A binder for this site faces a mixed chemical problem: it has to cover exposed aromatic and aliphatic side chains while accommodating the charged and polar groups among them. The target is a retrotransposon gag domain-containing protein from the Pooideae grasses, and the sequence may be just one domain of it.

Target: RTGKEESSAMSSSGYVAVPRCSVIFDGTNYAEFVGFMRIHMRGLLLWGVLSGEVPCPPCPVAPVAPVPPVPPVLAADASQADRDAAKALDDAAVDAYDQQVSAYSDALSVYRDDLSAYTWCNDDARAAAVLTASVLPQFASEFMGLGTVAAMWSYLCQRYQPSGDALYLSVVRQEHALQQGDSSVDEFYSQCSAIWRQLDSLRTVVCGTCRCCQTTRSDLEFQRVHEFLSRLRFKFEPRRAHLLA

Starting design, a 94-residue minibinder: GGDDDEELDAEEQEELREFLASAMGIIVRRFLGHPDKVEILDKFLFQQALRHMPKHPDFIRRAMIEILEELRRKYGDNAGLVAVFRRVAREVAQ

Predicted structure:
Amino acid sequence: RTGKEESSAMSSSGYVAVPRCSVIFDGTNYAEFVGFMRIHMRGLLLWGVLSGEVPCPPCPVAPVAPVPPVPPVLAADASQADRDAAKALDDAAVDAYDQQVSAYSDALSVYRDDLSAYTWCNDDARAAAVLTASVLPQFASEFMGLGTVAAMWSYLCQRYQPSGDALYLSVVRQEHALQQGDSSVDEFYSQCSAIWRQLDSLRTVVCGTCRCCQTTRSDLEFQRVHEFLSRLRFKFEPRRAHLLA
Amino acid sequence: GGDDDEELDAEEQEELREFLASAMGIIVRRFLGHPDKVEILDKFLFQQALRHMPKHPDFIRRAMIEILEELRRKYGDNAGLVAVFRRVAREVAQ
């Protein structure tokens, strides 16, 4: 696989200047994929284009070339005064045109400089190449007809991101299922804390400034401490009492 | 019966003390961000004593007092917490 792919690939699929994400989207790993892809694309300075946070800026607009003046048309029997007036008007129009040509030339130079600095389309194409290479082929085909990488990313998120309510309820069920088992107090607390961090990321954070938000946070803290302590057992109490009785 | 069947040996005493110290330490750390709520912390700390006191009252009383003194030293700069630790230690000693 050396000659054919190497010749087309100094920056191609195996050797793209922006390598694919280490986690490949397979339809079942959306949350993991998004997390790794965010880190990966931030490292490539492409996250803003992928996420839509950096929209396509206005494309530079070429200036309009001025239109040459049309000389006045004189009747064959026009007086000398008419001829002199027409010449003066034509001379003024030519002078104005020459000034417009000079201004156009300056504007064209600015436009060419602006166009050479315009890179968004290249960043969009690079990000699309990374995204397409970071999903299984059947998902890449779903991007057909989407014009920007931000549209491709949005489509993927809309289709495969779990609903916030469904994810929240799943994590709530995990919290309710926590048991200490053979874990130490500190190990069990770490398990509870991981779940609590996940729940906090999925709900509105208490702001800490209004009394209602402070009360809600305090109630949550009491609930969490109470549940942790109620599930915590000293390992000898039930078994030792049963065996000794 | 044998008194050994109902009493904690030295290894079991150390394990129960570590259990209490860990649980109480976690409770305190959970509430560190809520200085205006520190007065309700005593209820949670005292419940740890009440939970285990019926089976091993003299041991639990001593262990709780030792752990609360350790917490008082660790958080000595926080007058609200120190007041809570002293209050709980006083109630446990009764």

All structures here are computed, and every verdict on binding comes from a prediction about the interface, with nothing measured. Mutations are always in the binder. Each mutant is built on and compared with the baseline, the best design so far.

## Mutant 1

Q: With methionine in place of Phe19 and leucine in place of Ile26, how does binding compare with the baseline's?

A: It is predicted to be weaker. In the baseline, Phe19 lies against target Val185, Leu232, Arg233 and Phe234, and Ile26 against target Tyr189 and Phe228. The mutant cannot be placed reliably. Both replacements are hydrophobic, so shape probably matters at one or both positions.

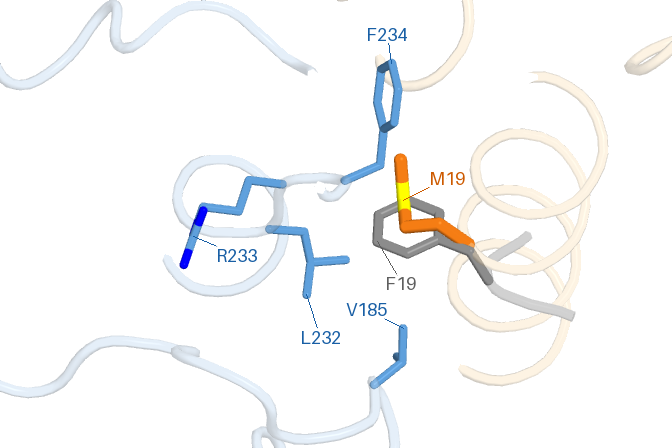
Methionine (orange) in place of Phe19 (gray), with target Val185, Leu232, Arg233 and Phe234 (blue). Throughout, dashed lines are the polar contacts of just the one model drawn; the text counts only contacts that most of the models share.

## Mutant 2

Q: True or false: isoleucine in place of Arg30, with leucine in place of Phe44, would outperform the baseline.

A: False, the two are predicted to tie, so the baseline stays. Position 30 gives up target Trp196 and a salt bridge to target Glu221, but gains target Tyr189. Leu44 keeps target Leu229 while losing its neighbours Phe222 and Val225. The lost contacts seem dispensable or offset.

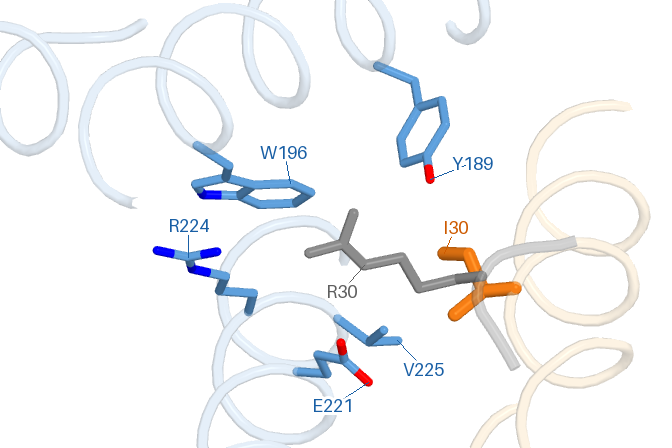
Isoleucine in place of Arg30, with target Tyr189, Trp196, Glu221 and Val225.

## Mutant 3

Q: With arginine in place of Ala23 and valine in place of Ile40, would binding suffer?

A: Yes, predicted binding suffers, and no dependable pose emerges. Ala23 grazes target Val185 and Leu232, whereas Ile40 has no lasting contact. A long, charged side chain may fit badly beside those nonpolar residues.

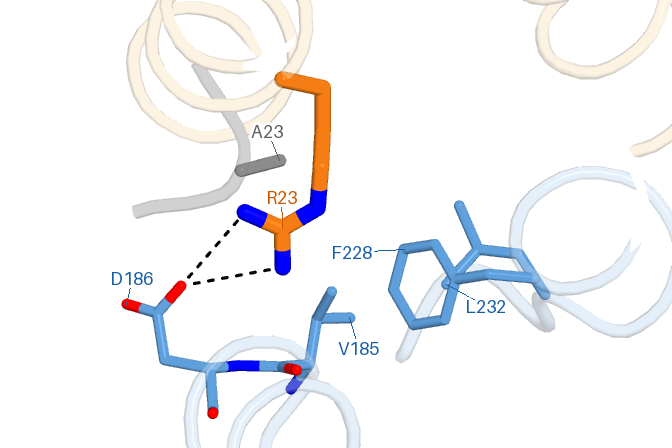
Arginine in place of Ala23, with target Val185, Asp186, Phe228 and Leu232.

## Mutant 4

Q: How does a mutant with methionine in place of Leu16 and leucine in place of Phe44 bind?

A: About as the baseline does, in the prediction. Met16 rests on target Phe234 as leucine does. Leu44 only brushes target Val225 and Leu229, which suggests that the fuller packing of Phe44 is not essential here.

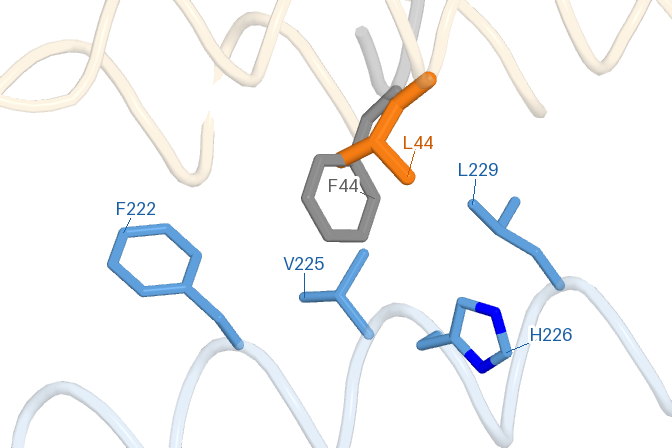
Leucine in place of Phe44, with target Phe222, Val225, His226 and Leu229.

## Mutant 5

Q: True or false: lysine in place of Ala23, with methionine in place of Arg51, would beat the baseline.

A: False, it is predicted to underperform, and its placement is uncertain. Arg51 hydrogen-bonds to the backbone of target Leu229 and Leu232, which methionine's side chain cannot do. Lysine again brings bulk and charge to position 23. Either change could be responsible.

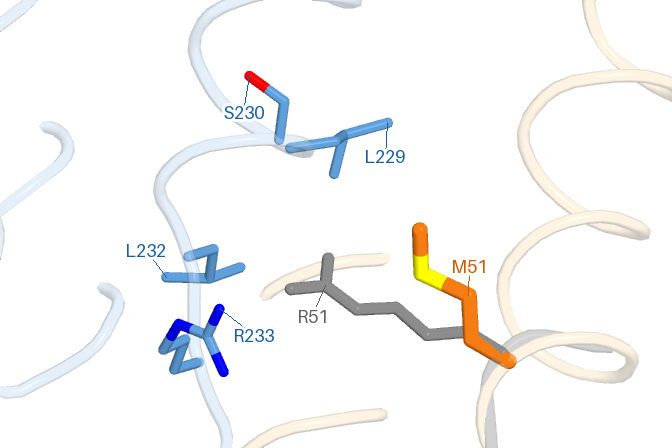
Methionine in place of Arg51, overlaid on the baseline pose, with target Leu229, Ser230, Leu232 and Arg233.

## Mutant 6

Q: Would binding suffer with arginine in place of Glu12 and arginine in place of Lys37?

A: No, predicted binding improves, and this becomes the baseline. Lys37 hardly reaches target Ser218, but Arg37 hydrogen-bonds to it, forms a salt bridge with target Asp219 and lies against target Phe222. Position 12 touches target Phe236 before and after. Arginine's broad, flat guanidinium group at 37 is the likelier cause, though neither mutation is tested alone.

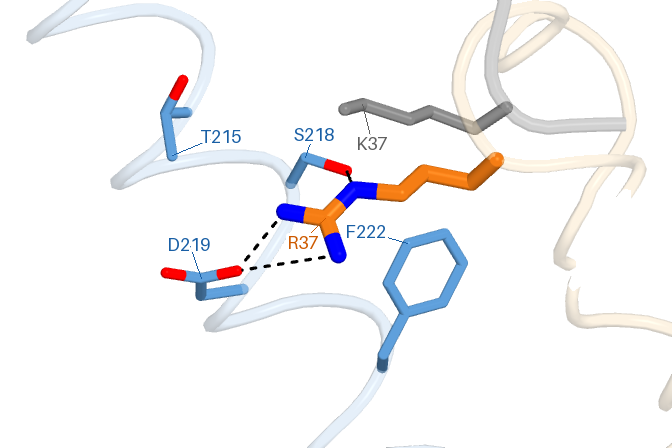
Arginine in place of Lys37, with target Ser218, Asp219 and Phe222.

## Mutant 7

Q: How does binding compare with tyrosine in place of Asp3 and glutamine in place of Arg30?

A: Computed binding is about the same. Position 3 has no steady partner either way. Gln30 keeps target Val225 but loses target Trp196 and the salt bridge to target Glu221. It also removes a positive charge near target Arg224, which may compensate.

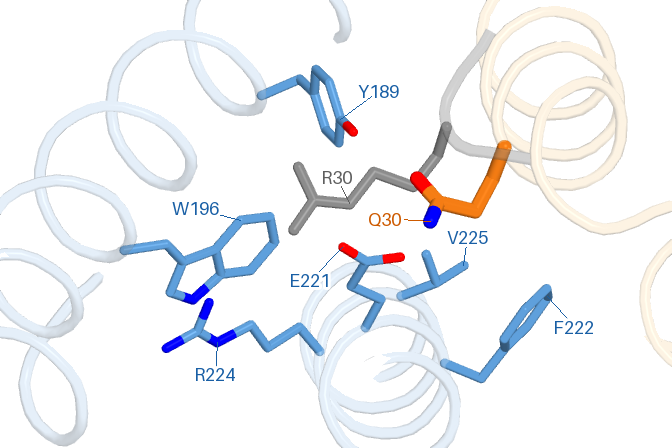
Glutamine in place of Arg30, with target Trp196, Glu221, Arg224 and Val225.

## Mutant 8

Q: True or false: aspartate in place of Glu6, with arginine in place of Ala23, would outperform the baseline.

A: False, it is predicted to do far worse, with no trustworthy pose. Glu6 is a loop residue without a stable contact, and its change is mild. Every mutant with a long, positive residue at 23 has lost ground, suggesting little room beside target Val185 and Leu232.

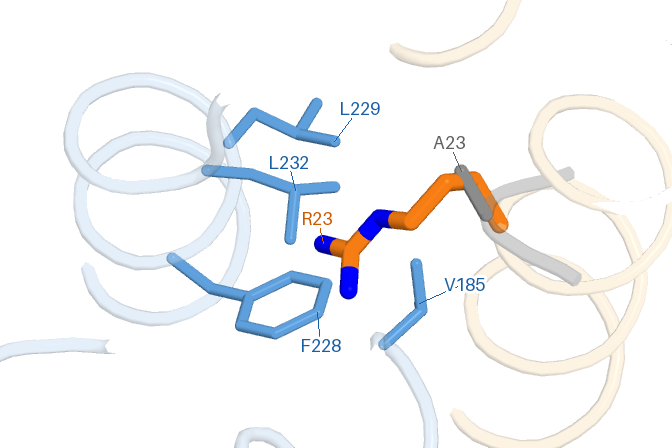
Arginine in place of Ala23, overlaid on the baseline pose, with target Val185, Phe228, Leu229 and Leu232.

## Mutant 9

Q: With histidine in place of Asp42 and asparagine in place of His52, would binding suffer?

A: No, predicted binding improves greatly, and both mutations are kept. In the baseline, His52 only skims target Phe234, whereas Asn52 packs against it. Position 42 has no regular contact in either form. The pose shifts, bringing binder Leu16 and Phe19 onto target Phe236. The smaller residue at 52 may let the binder settle around this aromatic loop, although the gain belongs to the pair.

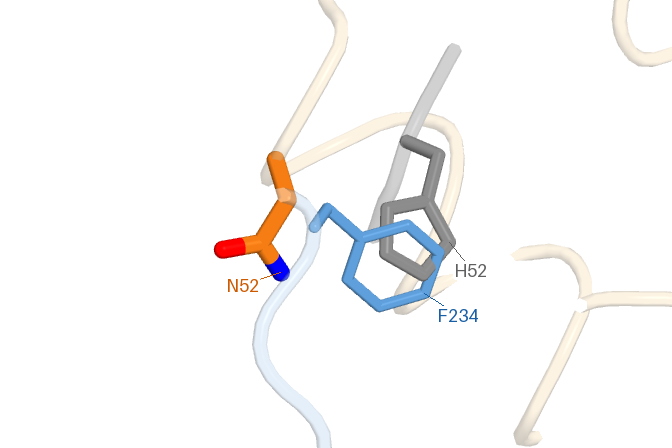
Asparagine in place of His52, with target Phe234 and the old binder overlaid on the new pose.

## Mutant 10

Q: How does a mutant with lysine in place of Glu15 and tyrosine in place of Phe44 bind?

A: It is expected to match the baseline. Position 15 still touches target Phe236, and position 44 still covers target His226, Leu229 and Ser230. Both keep the carbon-rich parts that presumably do the packing, despite a reversed charge and an added hydroxyl.

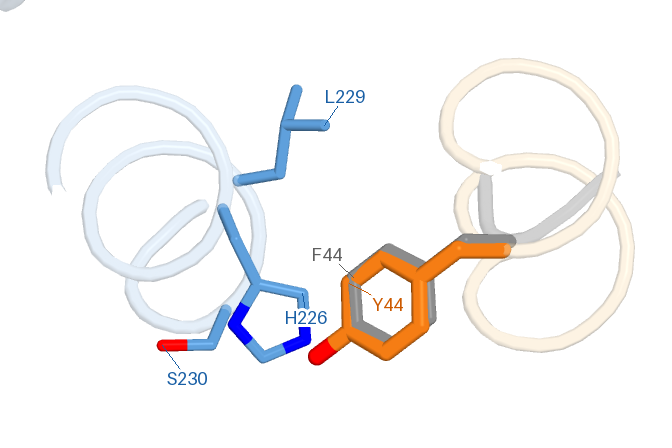
Tyrosine in place of Phe44, with target His226, Leu229 and Ser230.

## Mutant 11

Q: True or false: lysine in place of Arg37, tyrosine in place of Met53 and phenylalanine in place of His56 would together beat the baseline.

A: False, predicted binding is far weaker. Lys37 keeps a hydrogen bond to target Ser218 but loses target Asp219 and Phe222. Tyr53 stays on target Phe234 and Phe236, adding a hydrogen bond to the latter's backbone, and position 56 remains marginal. The losses at 37 offer the clearest explanation, but the new rings may contribute.

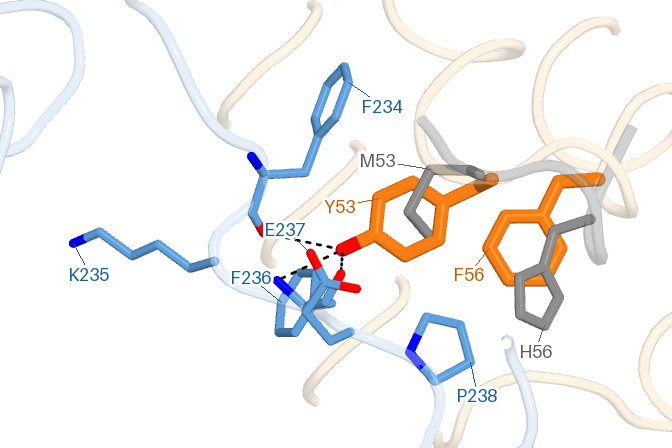
Tyrosine in place of Met53 and phenylalanine in place of His56, with target Phe234, Phe236, Glu237 and Pro238.

## Mutant 12

Q: Would leucine in place of Phe31 and tryptophan in place of Leu45 hurt binding?

A: No, modelled binding holds steady, and the baseline stays. Leu31 keeps target Glu221 and Phe222 but loses target Val225. The larger Trp45 turns glancing contacts with target Leu229 and Leu232 into packing, so gains and losses may cancel.

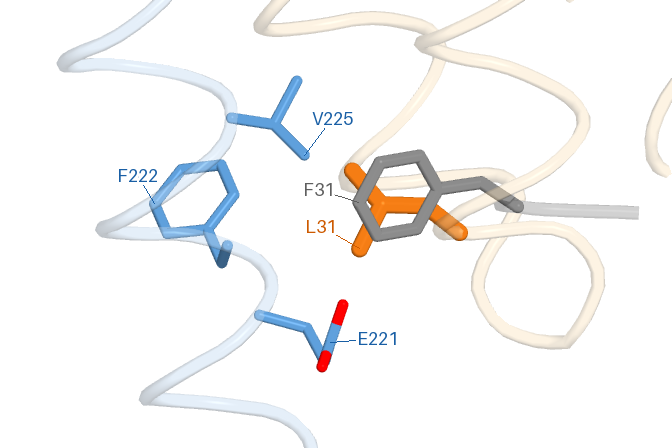
Leucine in place of Phe31, with target Glu221, Phe222 and Val225.

## Mutant 13

Q: How does binding compare with threonine in place of Leu16 and leucine in place of Arg30?

A: It is predicted to be far weaker. The short, polar Thr16 loses target Phe236. Leu30 still touches target Tyr189, but without the hydrogen bond to it or the salt bridge to target Glu221. Earlier mutants tolerate losing Arg30, so suspicion falls on position 16, though those precede the pose shift.

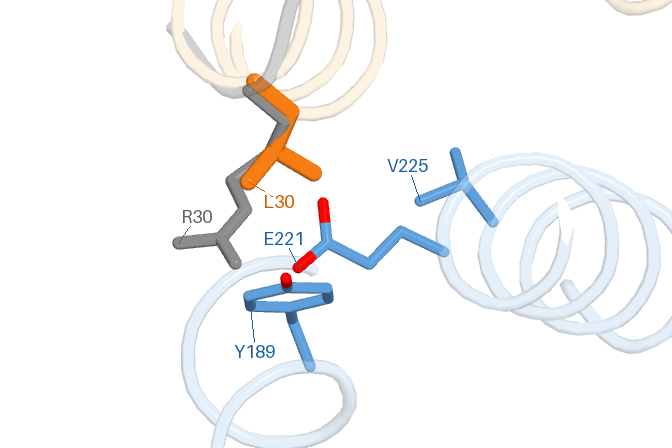
Leucine in place of Arg30, with target Tyr189, Glu221 and Val225.

## Mutant 14

Q: True or false: phenylalanine in place of Leu16, with tryptophan in place of Ile26, would outperform the baseline.

A: False, it is computed to fall far behind. Phe16 adds target Phe234, and Trp26 trades target Phe228 for target Val225 and Leu244. The binder moves, however, and its Phe19, Ser22 and Ile27 lose target Arg233, Val185 and Leu229 respectively. The extra bulk probably pushes the first helix out of position.

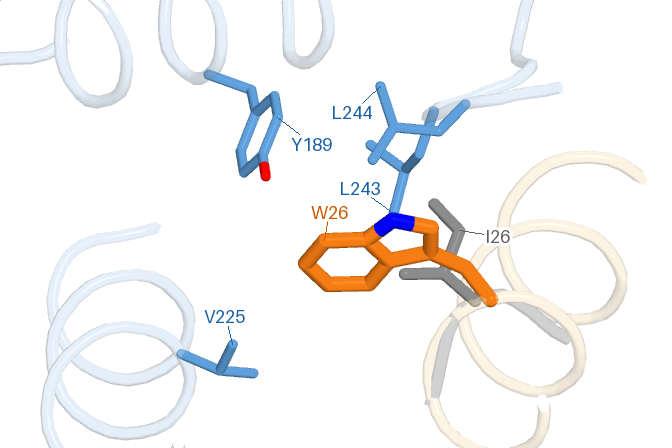
Tryptophan in place of Ile26, with target Tyr189, Val225 and Leu244 and the old binder overlaid on the new pose.

## Mutant 15

Q: With tyrosine in place of Phe31 and glycine in place of Leu41, would binding suffer?

A: Yes, it is predicted to. Tyr31 gains a hydrogen bond to the backbone of target Phe222. But Leu41 covers target Phe222, Val225, His226 and Leu229, while glycine scarcely reaches the last of these. Glycine likely leaves a cavity and may also loosen the helix.

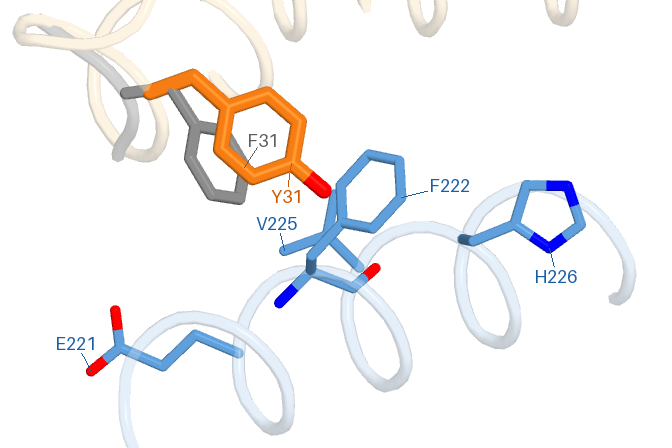
Tyrosine in place of Phe31, with target Glu221, Phe222, Val225 and His226.

## Mutant 16

Q: How does a mutant with phenylalanine in place of Leu8 and tyrosine in place of Arg37 bind?

A: More weakly than the baseline, by prediction. Phe8 settles on target Phe236, but the pose shifts and binder Glu15, Leu16 and Phe19 lose that ring. Tyr37 keeps none of arginine's contacts with target Ser218, Asp219 and Phe222. An uncharged ring appears a poor substitute there.

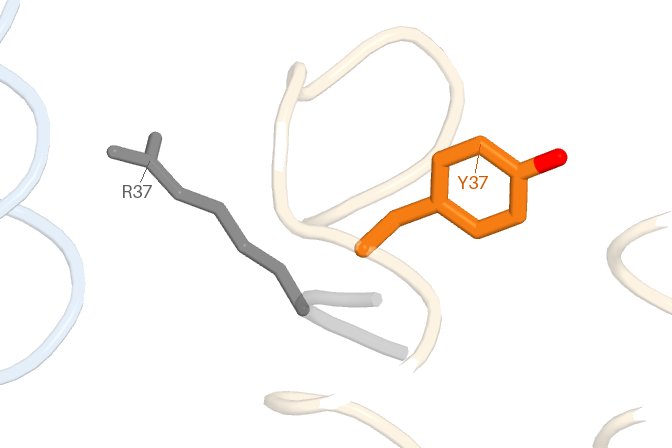
Tyrosine in place of Arg37, with the old binder overlaid on the new pose and no target residue near enough to draw.

## Mutant 17

Q: True or false: threonine in place of Val28, glutamate in place of Arg30 and leucine in place of Phe31 would together beat the baseline.

A: True, predicted binding improves, and all three are kept. Position 28 makes no steady contact. Glu30 lies against target Tyr189 and Val225 without arginine's hydrogen bond or salt bridge, and Leu31 retains only target Phe222. These local contacts do not explain the gain. New hydrogen bonds elsewhere might: binder His34 reaches target Ser218, and binder Gln48 the backbone of target Leu229.

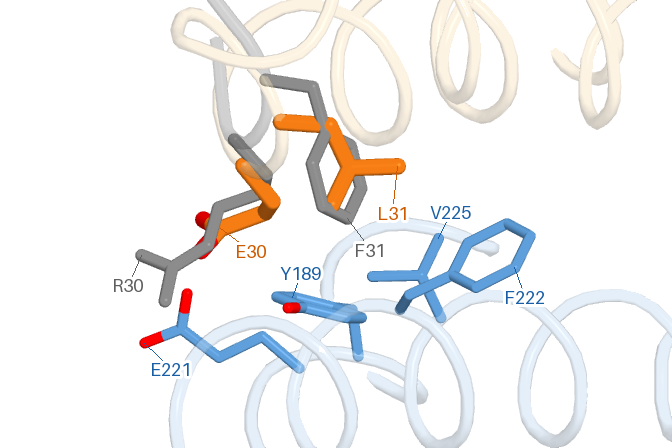
Leucine in place of Phe31 and glutamate in place of Arg30, with target Tyr189, Glu221, Phe222 and Val225.

## What the target wants

Mutant 17 is the best design overall, with a confidently modelled interface and far better predicted binding than the start. Its mutations give it Arg12, Thr28, Glu30, Leu31, Arg37, His42 and Asn52.

Final design: GGDDDEELDAERQEELREFLASAMGIITRELLGHPDRVEILHKFLFQQALRNMPKHPDFIRRAMIEILEELRRKYGDNAGLVAVFRRVAREVAQ

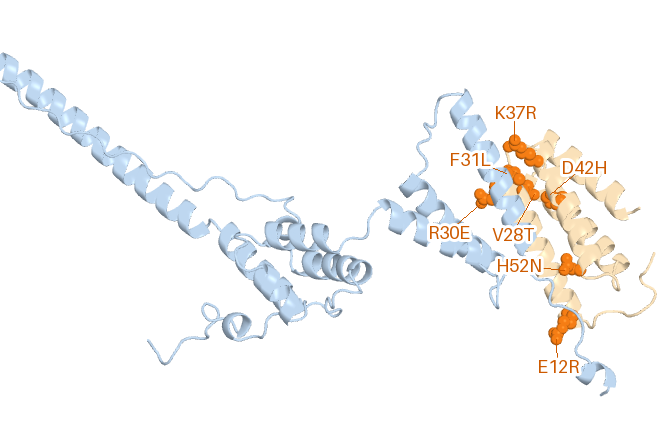
The final complex, with the target pale blue, the binder pale orange and side chains that differ from the start as orange spheres.

The predictions favor a hydrophobic face with carefully sized side chains. Binder Phe19 spans target Val185 and the loop from Leu232 to Phe236, while binder Ile26 meets target Tyr189 and Phe228. Binder Ile27, Leu31, Leu41 and Phe44 cover the target helix from Phe222 to Ser230. Around target Phe234 and Phe236, the favored binder residues are nonpolar Leu16 and Met53 and a compact Asn52.

At the polar edge, the predictions favor arginine at binder position 37, where it engages target Ser218, Asp219 and Phe222 at once. Binder positions 15, 30 and 44 appear more forgiving, and a salt bridge to target Glu221 seems unnecessary.

They disfavor designs with long, charged residues at 23, lysine or tyrosine at 37, threonine at 16, glycine at 41, large rings at both 16 and 26, or a reshaped pair at 19 and 26. Because every mutant combines changes, each of these preferences remains an inference.